# Designing a minibinder against ribonuclease VapC

The target is ribonuclease VapC from Bacteroidales.

Target sequence: MKGFILDTDTWIEYFRHRGGVETHIAATPANQIFASEVSIAELTYGTLHSKAVERHLQEPKEIEETFTILPLGDWTRDYAEIRQSLASQGLIVGDFDIMIAVTARHHGLTVVTQNTKHFEKISGIQCVDWI

Starting binder: QRSRRAREAAEAVRPALERLRRQGMIPPIERAVRDSGDPEIARAFRRALAGDADGLSEDAARRLVRFILRASHRLQ

Here is the predicted structure of the unmutated complex.
């Protein structure tokens, strides 16, 4: 299957109009761009925290209207296995990033991230940096 | 600085149109543009199809690309 799931920081760069993220998204069929529910939660939390930027209230909504949002599904065992594997390698990766990786692996998606060195340590994960 | 942002926004227009052409989606997107009733989007789309994406303002280019993305998602 062909498609890309962006991690939360890459979504933030998209909304900041950073570099190549806008161009890559524009060049990719919209039905091949995915977001995780956990990224929606993180962006929504950031929106509720910001007093100065009402424009940020539109960012999670724009994702919901424009791209496909994937639920976590049956994730708990894969999460535990990935976390243990990373820990055995001396790596600490945030919980939400591991959850995004579980979703990506489940659906055969490529993770778009600036943290390619961490994601590529996860078995069955392909990743790319669009910045 | 603002000139740079307009160039970056316009640079996303071409790959969006090339994608629509590859997918055979120019006609349904033209219909979505007409149905939107938004004359600024209609003008931007027409200019982009004519090869004048670089002449779009930053706002026009970004609105057009996001319109194309949203309409494409609904149609797919």
């Amino acid at each position: 299957m062909k498609g890309f799931i962006l991690d939360t920081d890459t979504w933030i760069e998209y909304f900041r109009h950073r570099g190549g993220v806008e161009t890559h998204i524009a060049a990719t069929p919209a039905n091949q761009i995915f977001a995780s529910e956990v990224s929606i939660a993180e962006l929504t939390y950031g929106t509720l925290h910001s007093k100065a930027v009402e424009r940020h209230l539109q960012e999670p909504k724009e994702i919901e209207e424009t791209f496909t949002i994937l639920p976590l599904g049956d994730w708990t065992r894969d999460y535990a296995e990935i976390r243990q594997s990373l820990a055995s390698q001396g790596l600490i990766v945030g919980d939400f990033d591991i959850m995004i990786a579980v979703t990506a692996r489940h659906h055969g998606l490529t993770v778009v991230t600036q943290n390619t060195k961490h994601f590529e340590k996860i078995s069955g994960i392909q990743c790319v940096d669009w910045i | 600085q603002r000139s740079r942002r307009a160039r970056e926004a316009a640079e996303a227009v071409r790959p969006a149109l090339e994608r629509l052409r590859r997918q055979g989606m120019i006609p349904p997107i033209e219909r979505a543009v007409r149905d939107s009733g938004d004359p600024e989007i209609a003008r931007a789309f027409r200019r982009a199809l004519a090869g004048d994406a670089d002449g779009l303002s930053e706002d026009a280019a970004r609105r057009l690309v996001r319109f194309i993305l949203r309409a494409s998602h609904r149609l797919q």

All structures and binding outcomes here come from computation, and none has been measured experimentally.

## The contact faces of binder helices 1 and 4

The first design combines P15→S and R19→Y in helix 1 with R62→Y and R70→Y in helix 4, and it scores below the starting binder, which remains the baseline. Originally, binder P15 rests on target A27, binder R19 hydrogen-bonds to the backbone of target A26 and T28, binder R62 forms a salt bridge with target E22, and binder R70 lies against target T66. The variant cannot be placed reliably on the target. Losing so much positive charge is a plausible cause, but no single replacement can be blamed.

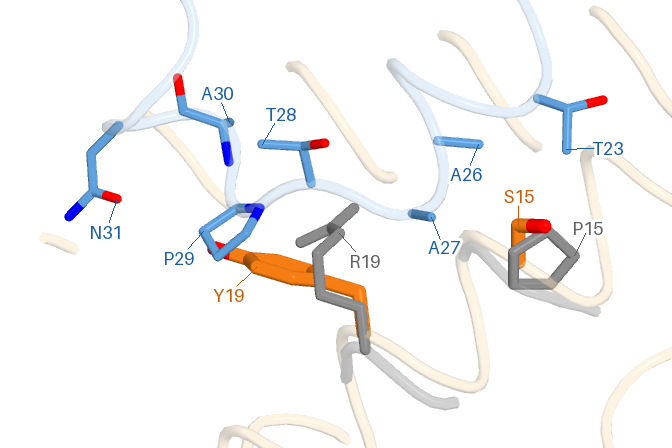
R19→Y and P15→S, laid onto the earlier pose near target T23 and A26 to N31, with old side chains gray, new ones orange and target residues blue. The close-ups each come from a single predicted structure, whose polar contacts are dashed; some don't hold up in repeat predictions, and the text doesn't count them.

With R70→T alone, predicted affinity decreases. The binder's arginine leans on target T66, close to the acidic E62 and E65, whereas threonine is short and uncharged. Reach or charge may matter here, though the new pose is too uncertain to show which.

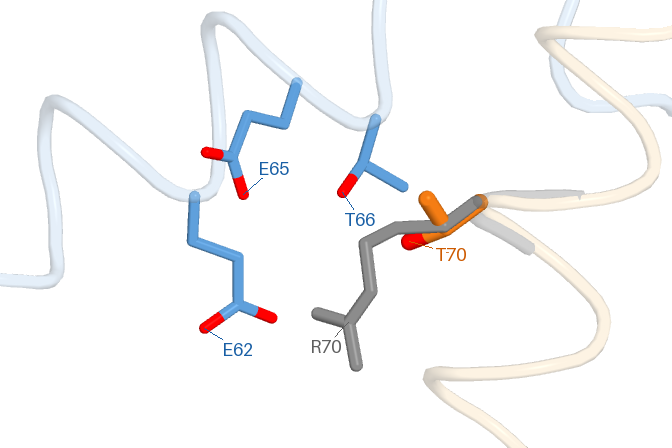
R70→T, laid onto the earlier pose beside target E62, E65 and T66.

S72→E, in helix 4, scores far above the baseline. The serine only grazes target A30, and the longer glutamate grazes both P29 and A30. Elsewhere, binder A16 and V65 settle against target A26, and binder H73 against target E65. The glutamate may help seat the whole binder, since its own light contacts hardly explain the gain. This design becomes the baseline.

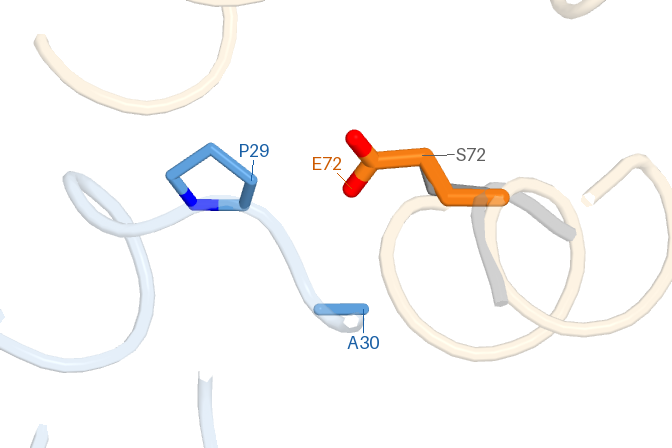
S72→E next to target P29 and A30.

The modelled interface deteriorates sharply with V65→A. This helix 4 valine covers target A26, a small hydrophobic surface that alanine seems too short to reach. Binder A16 also leaves A26, and new contacts from binder P15 and L69 apparently do not compensate. Valine stays.

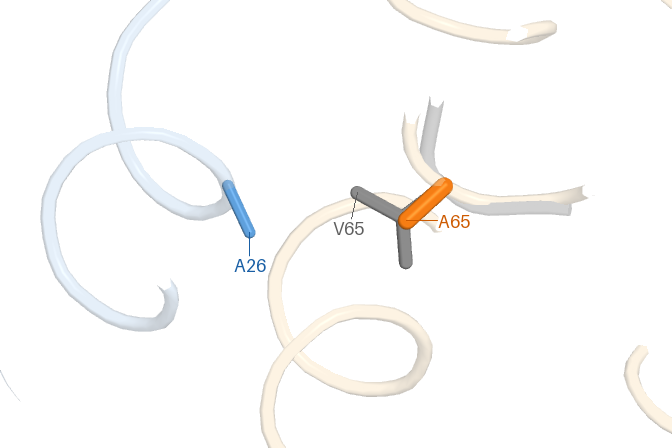
V65→A opposite target A26.

The next design puts E8→D and A12→P in helix 1 and V65→A and R66→L in helix 4, and it scores far below the baseline. Binder L66 still touches target E62, but cannot make the arginine's salt bridge to it or its hydrogen bond to target Y14. Binder A65 again misses target A26, and D8 loses a faint contact with target H17. Binder P12 meets target E22, although proline can distort a helix. V65→A is costly by itself, so the others' share is unknown.

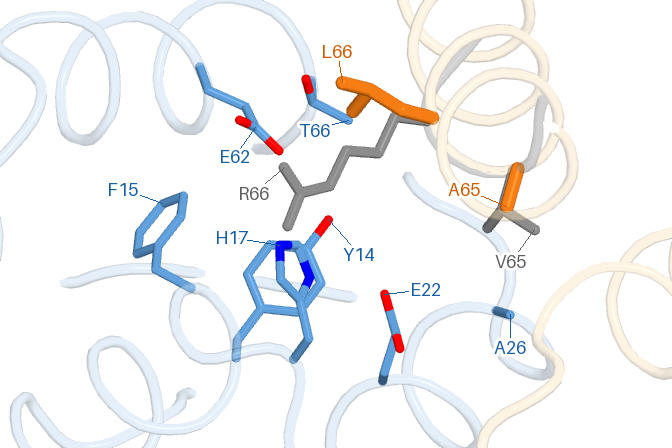
R66→L and V65→A, with target residues including Y14, A26 and E62.

Together, A12→L and R21→E in helix 1, P28→A in helix 2 and E72→A in helix 4 are expected to hurt badly. Binder L12 gains packing on target E22 and T23, while binder positions 21 and 28 have no lasting target contact before or after. Binder A72 no longer reaches target P29 or A30, and binder A16 and V65 lose target A26. That looks like a reversal of the S72→E gain, though this design does not isolate position 72.

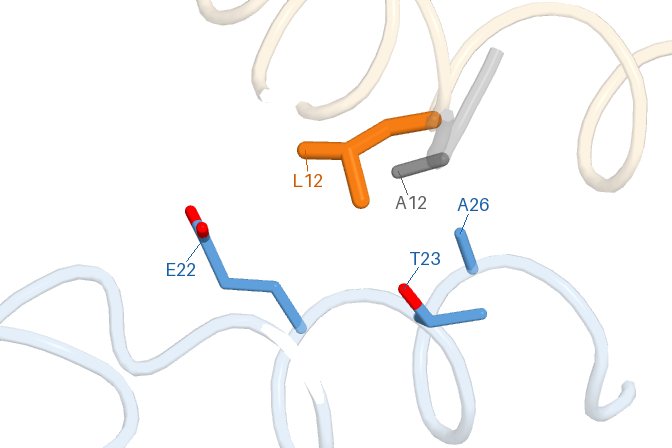
A12→L beside target E22, T23 and A26.

## Binder helix 3

L49→R leaves predicted affinity about where it was. Neither side chain makes steady contact with the target, which probably explains why swapping a hydrophobic residue for a charged one matters so little. The baseline keeps leucine.

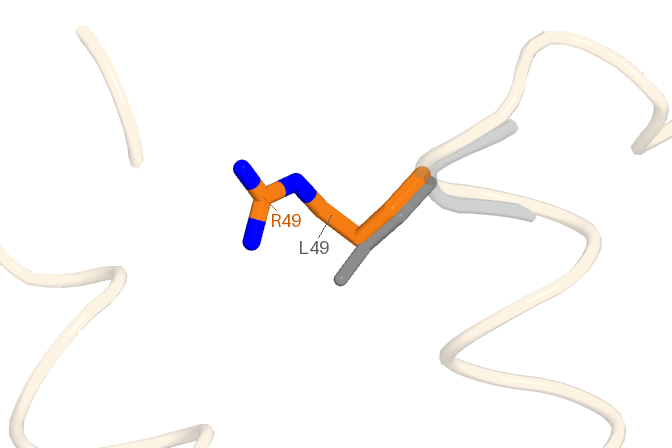
L49→R, with no target residue close enough to be drawn.

## Around target residues 22–29 and 62–67

With P15→T in helix 1, the modelled interface improves. Proline rests on target A27 alone, whereas threonine spreads across T23, A26 and A27. Its small branched side chain seems to fit this shallow surface, and it restores a backbone NH that may steady the helix. Binder A12 and R62 also gain packing on target E22. In exchange, binder A16 and V65 leave target A26, and binder R66 loses its hydrogen bond to target Y14. T15 is carried forward.

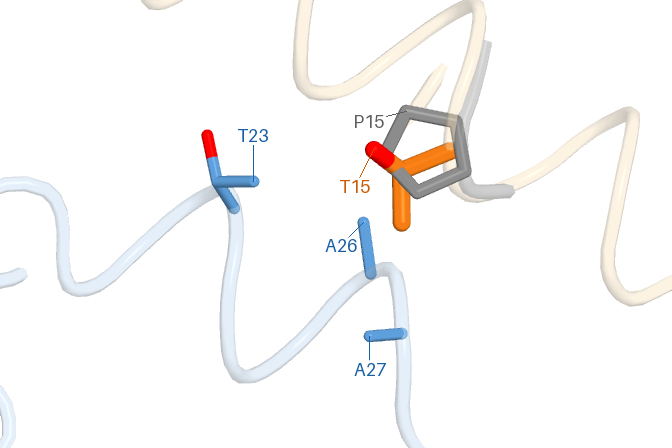
P15→T against target T23, A26 and A27.

R70→K scores level with the new baseline and is not adopted. Lysine preserves the binder's contact with target T66 and adds a salt bridge to target E65. Given the earlier threonine result, this helix 4 position appears to suit a long, positive side chain of either kind.

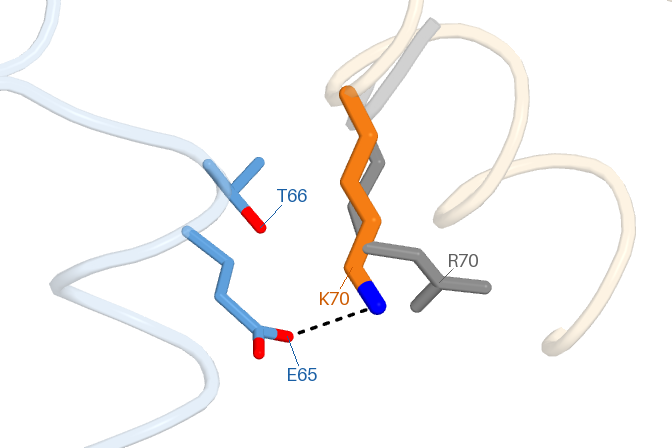
R70→K near target E65 and T66.

Predicted affinity decreases steeply with R19→F. In the baseline, this helix 1 arginine lies across target A27, T28 and P29 and hydrogen-bonds to the backbone of A26. Phenylalanine covers the same stretch but has no donor for that bond, and binder R62 also loses its packing on target E22. Covering the surface does not seem to be enough here.

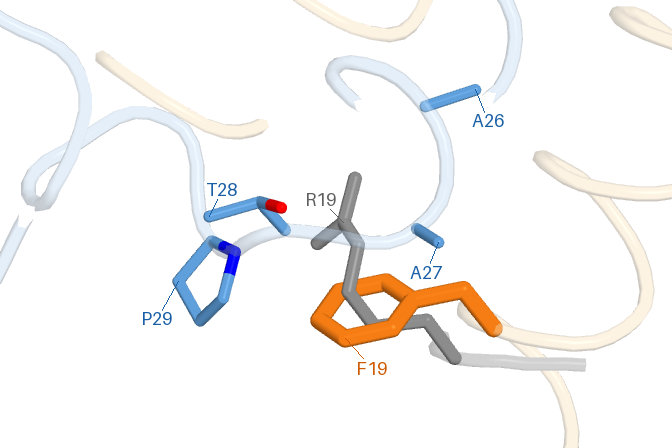
R19→F over target A26, A27, T28 and P29.

A design with R5→Y and E8→K in helix 1 and R66→Q and L69→F in helix 4 scores below the baseline. Binder Y5 rests on target H17, and K8 hydrogen-bonds to the backbone of target G19, replacing the glutamate's bond with target T23. Binder F69 extends the leucine's contact with target I25 to A26, T66 and F67. However, the neutral Q66 gives up the salt bridge to target E62, and binder R62 and R70 lose packing. Those losses may outweigh the added coverage, but the replacements cannot be judged separately.

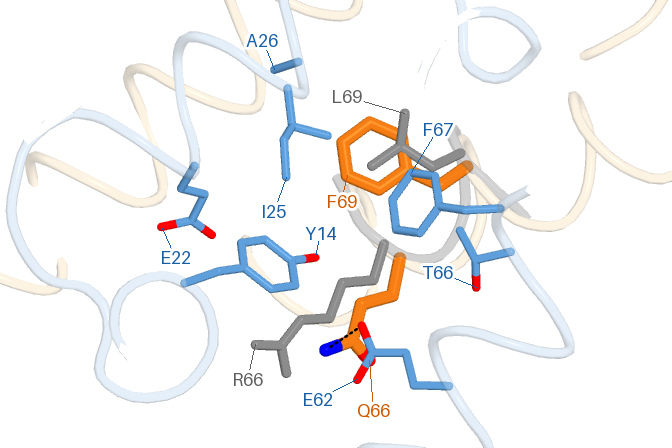
L69→F and R66→Q, with target residues including I25, A26, E62, T66 and F67.

E11→Q makes no appreciable difference to the modelled interface. Both side chains only brush target T23 from helix 1, so the charge probably has little to do there. The baseline keeps glutamate.

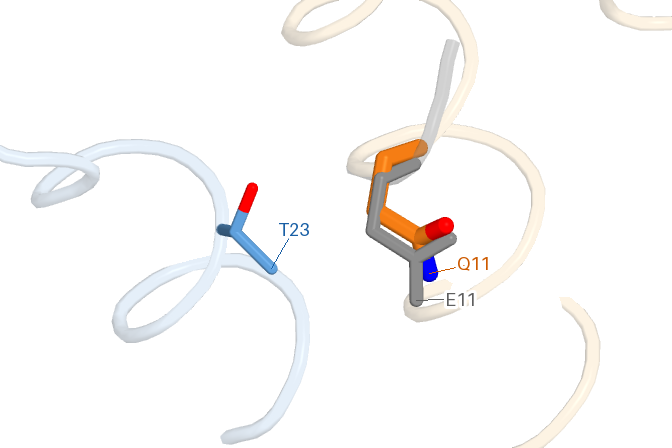
E11→Q beside target T23.

R62→A is expected to hurt severely. From helix 4, the arginine hydrogen-bonds to target H17, forms a salt bridge with target E22 and lies against both. Alanine's methyl group scarcely reaches either, and binder H73 also loses target F67. This polar site appears to need arginine's combination of length, charge and hydrogen-bond donors.

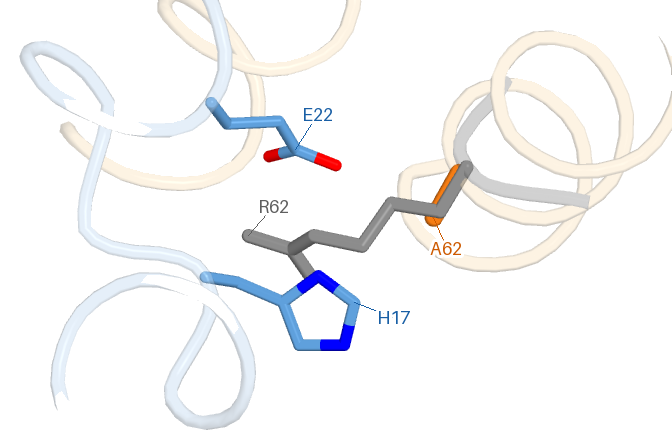
R62→A facing target H17 and E22.

## Binder loops and the face toward target residues 22–30

The modelled interface improves when R2→P and G55→L in the binder's loops are combined with E18→A and Q23→E in helix 1. Binder position 23 skims target P29 both before and after, and the other replaced positions have no steady target contact. Elsewhere, binder L69 gains target F67, while binder R70 leaves target T66. A shift in the binder's shape or charge distribution is possible, but the contacts neither explain the gain nor assign it to one replacement. All four enter the baseline.

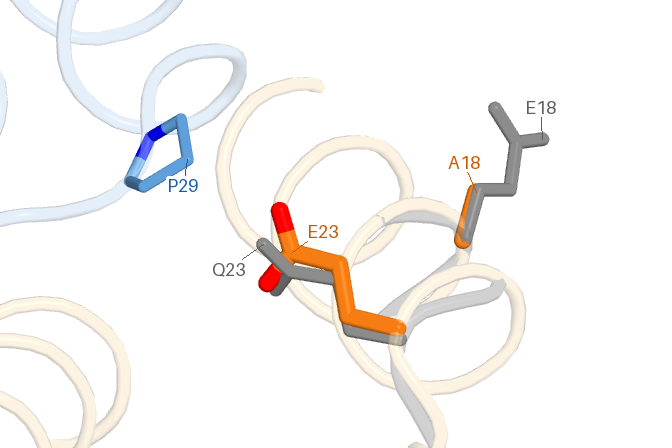
Q23→E and E18→A, shown with target P29.

R19→K scores below this baseline. Lysine keeps the charge and hydrogen-bonds to the backbone of target A26 and T28, but it no longer covers A27 and P29. Binder L69 also loses target F67, and binder H73 its bond to the backbone of target T66, although binder E72 gains one to the backbone of target A30. Arginine's broad, flat tip may be better at combining hydrogen bonding with packing.

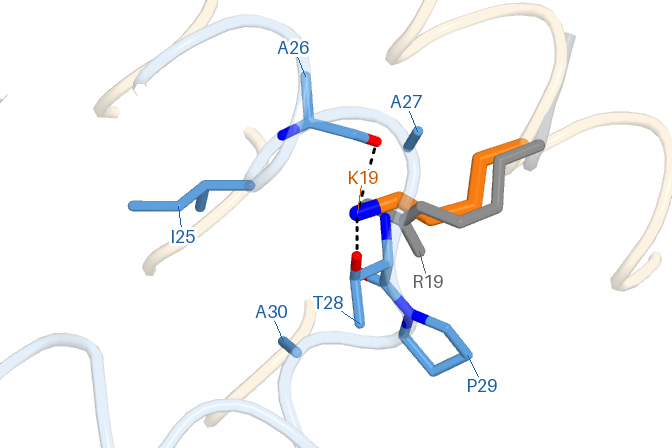
R19→K along target residues I25 to A30.

With R19→L, predicted affinity decreases by a wide margin. Leucine still touches target T28 and P29, but loses A27 and the backbone bond to A26, and binder L69 again leaves target F67. Both nonpolar replacements at binder position 19 cost more than lysine does, which suggests that a positive hydrogen-bond donor matters here. Arginine stays.

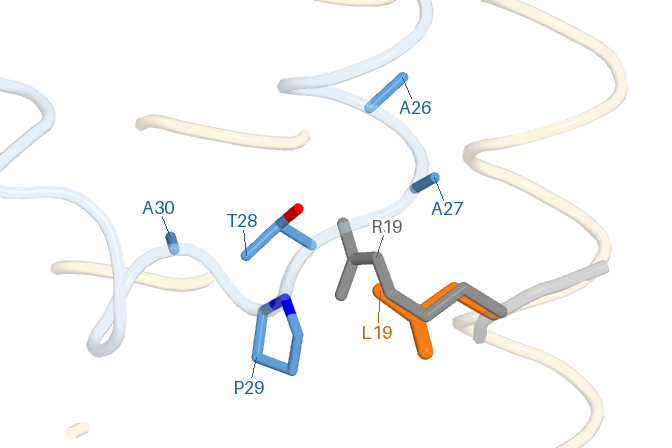
R19→L along target residues A26 to A30.

A12→L, now on its own, scores about the same as the baseline and is not kept. The larger helix 1 side chain adds target T23 to alanine's contact with E22. Meanwhile binder T15 loses T23 and binder L69 loses target F67, so the extra bulk seems to trade one contact for another. It is probably not what drove the drop in the earlier design that included it, although the baseline has changed since then.

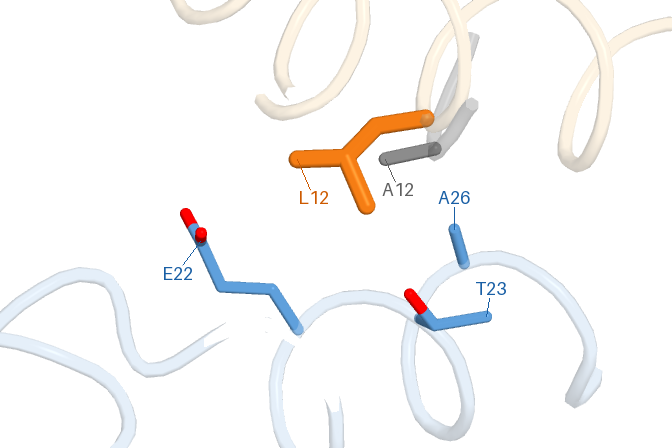
A12→L against target E22, T23 and A26.

E72→Q is expected to hurt a great deal. In the baseline, this helix 4 glutamate rests against target A30. Glutamine, nearly the same size, holds no steady contact, and binder L69 loses target F67 as well. With serine also scoring far below glutamate, the negative charge looks important, though no salt bridge is seen to explain why.

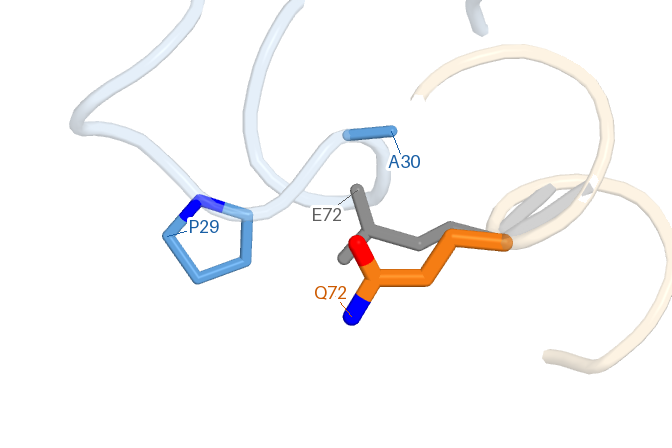
E72→Q near target P29 and A30.

## What VapC wants from a binder

The best design carries R2→P, P15→T, E18→A, Q23→E, G55→L and S72→E. It scores far above the starting binder, and its interface is predicted with confidence.

Final binder: QPSRRAREAAEAVRTALARLRREGMIPPIERAVRDSGDPEIARAFRRALAGDADLLSEDAARRLVRFILRAEHRLQ

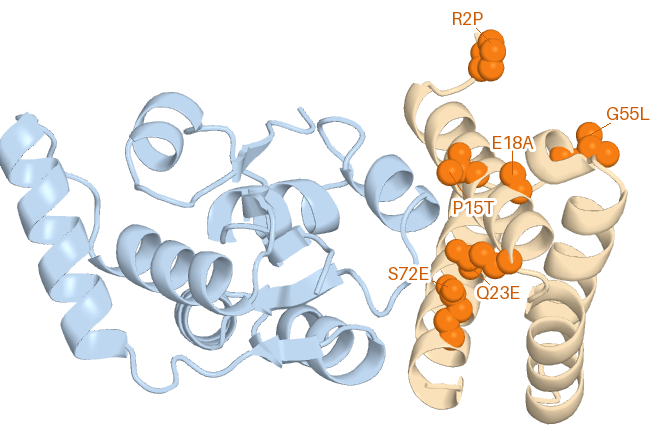
The whole final complex, with the target pale blue, the binder pale orange and the side chains that differ from the start as orange spheres.

On binder helix 1, the predictions favor arginine at position 19, where it both covers target A27 to P29 and hydrogen-bonds to the backbone of A26. They prefer threonine to proline at binder position 15, against target T23, A26 and A27.

On helix 4, they favor arginine at position 62 for target H17 and E22, arginine or lysine at 70 near target E65, and glutamate at 72 beside target A30. Valine is preferred to alanine at binder position 65, although that comparison predates T15. Binder L69 sits on target I25 and F67, binder H73 on target E65 to F67, and binder R66 on target E62. None of these is replaced alone, so their ideal side chains remain open. Binder positions 11, 12 and 49 tolerate the single replacements tried.

The predictions argue against nonpolar residues or even lysine at binder position 19, against the short alanine at 62 or 65 and threonine at 70, and against neutralizing E72. Extra hydrophobic coverage is not expected to help reliably, especially where it costs a salt bridge or a hydrogen bond to the target's backbone.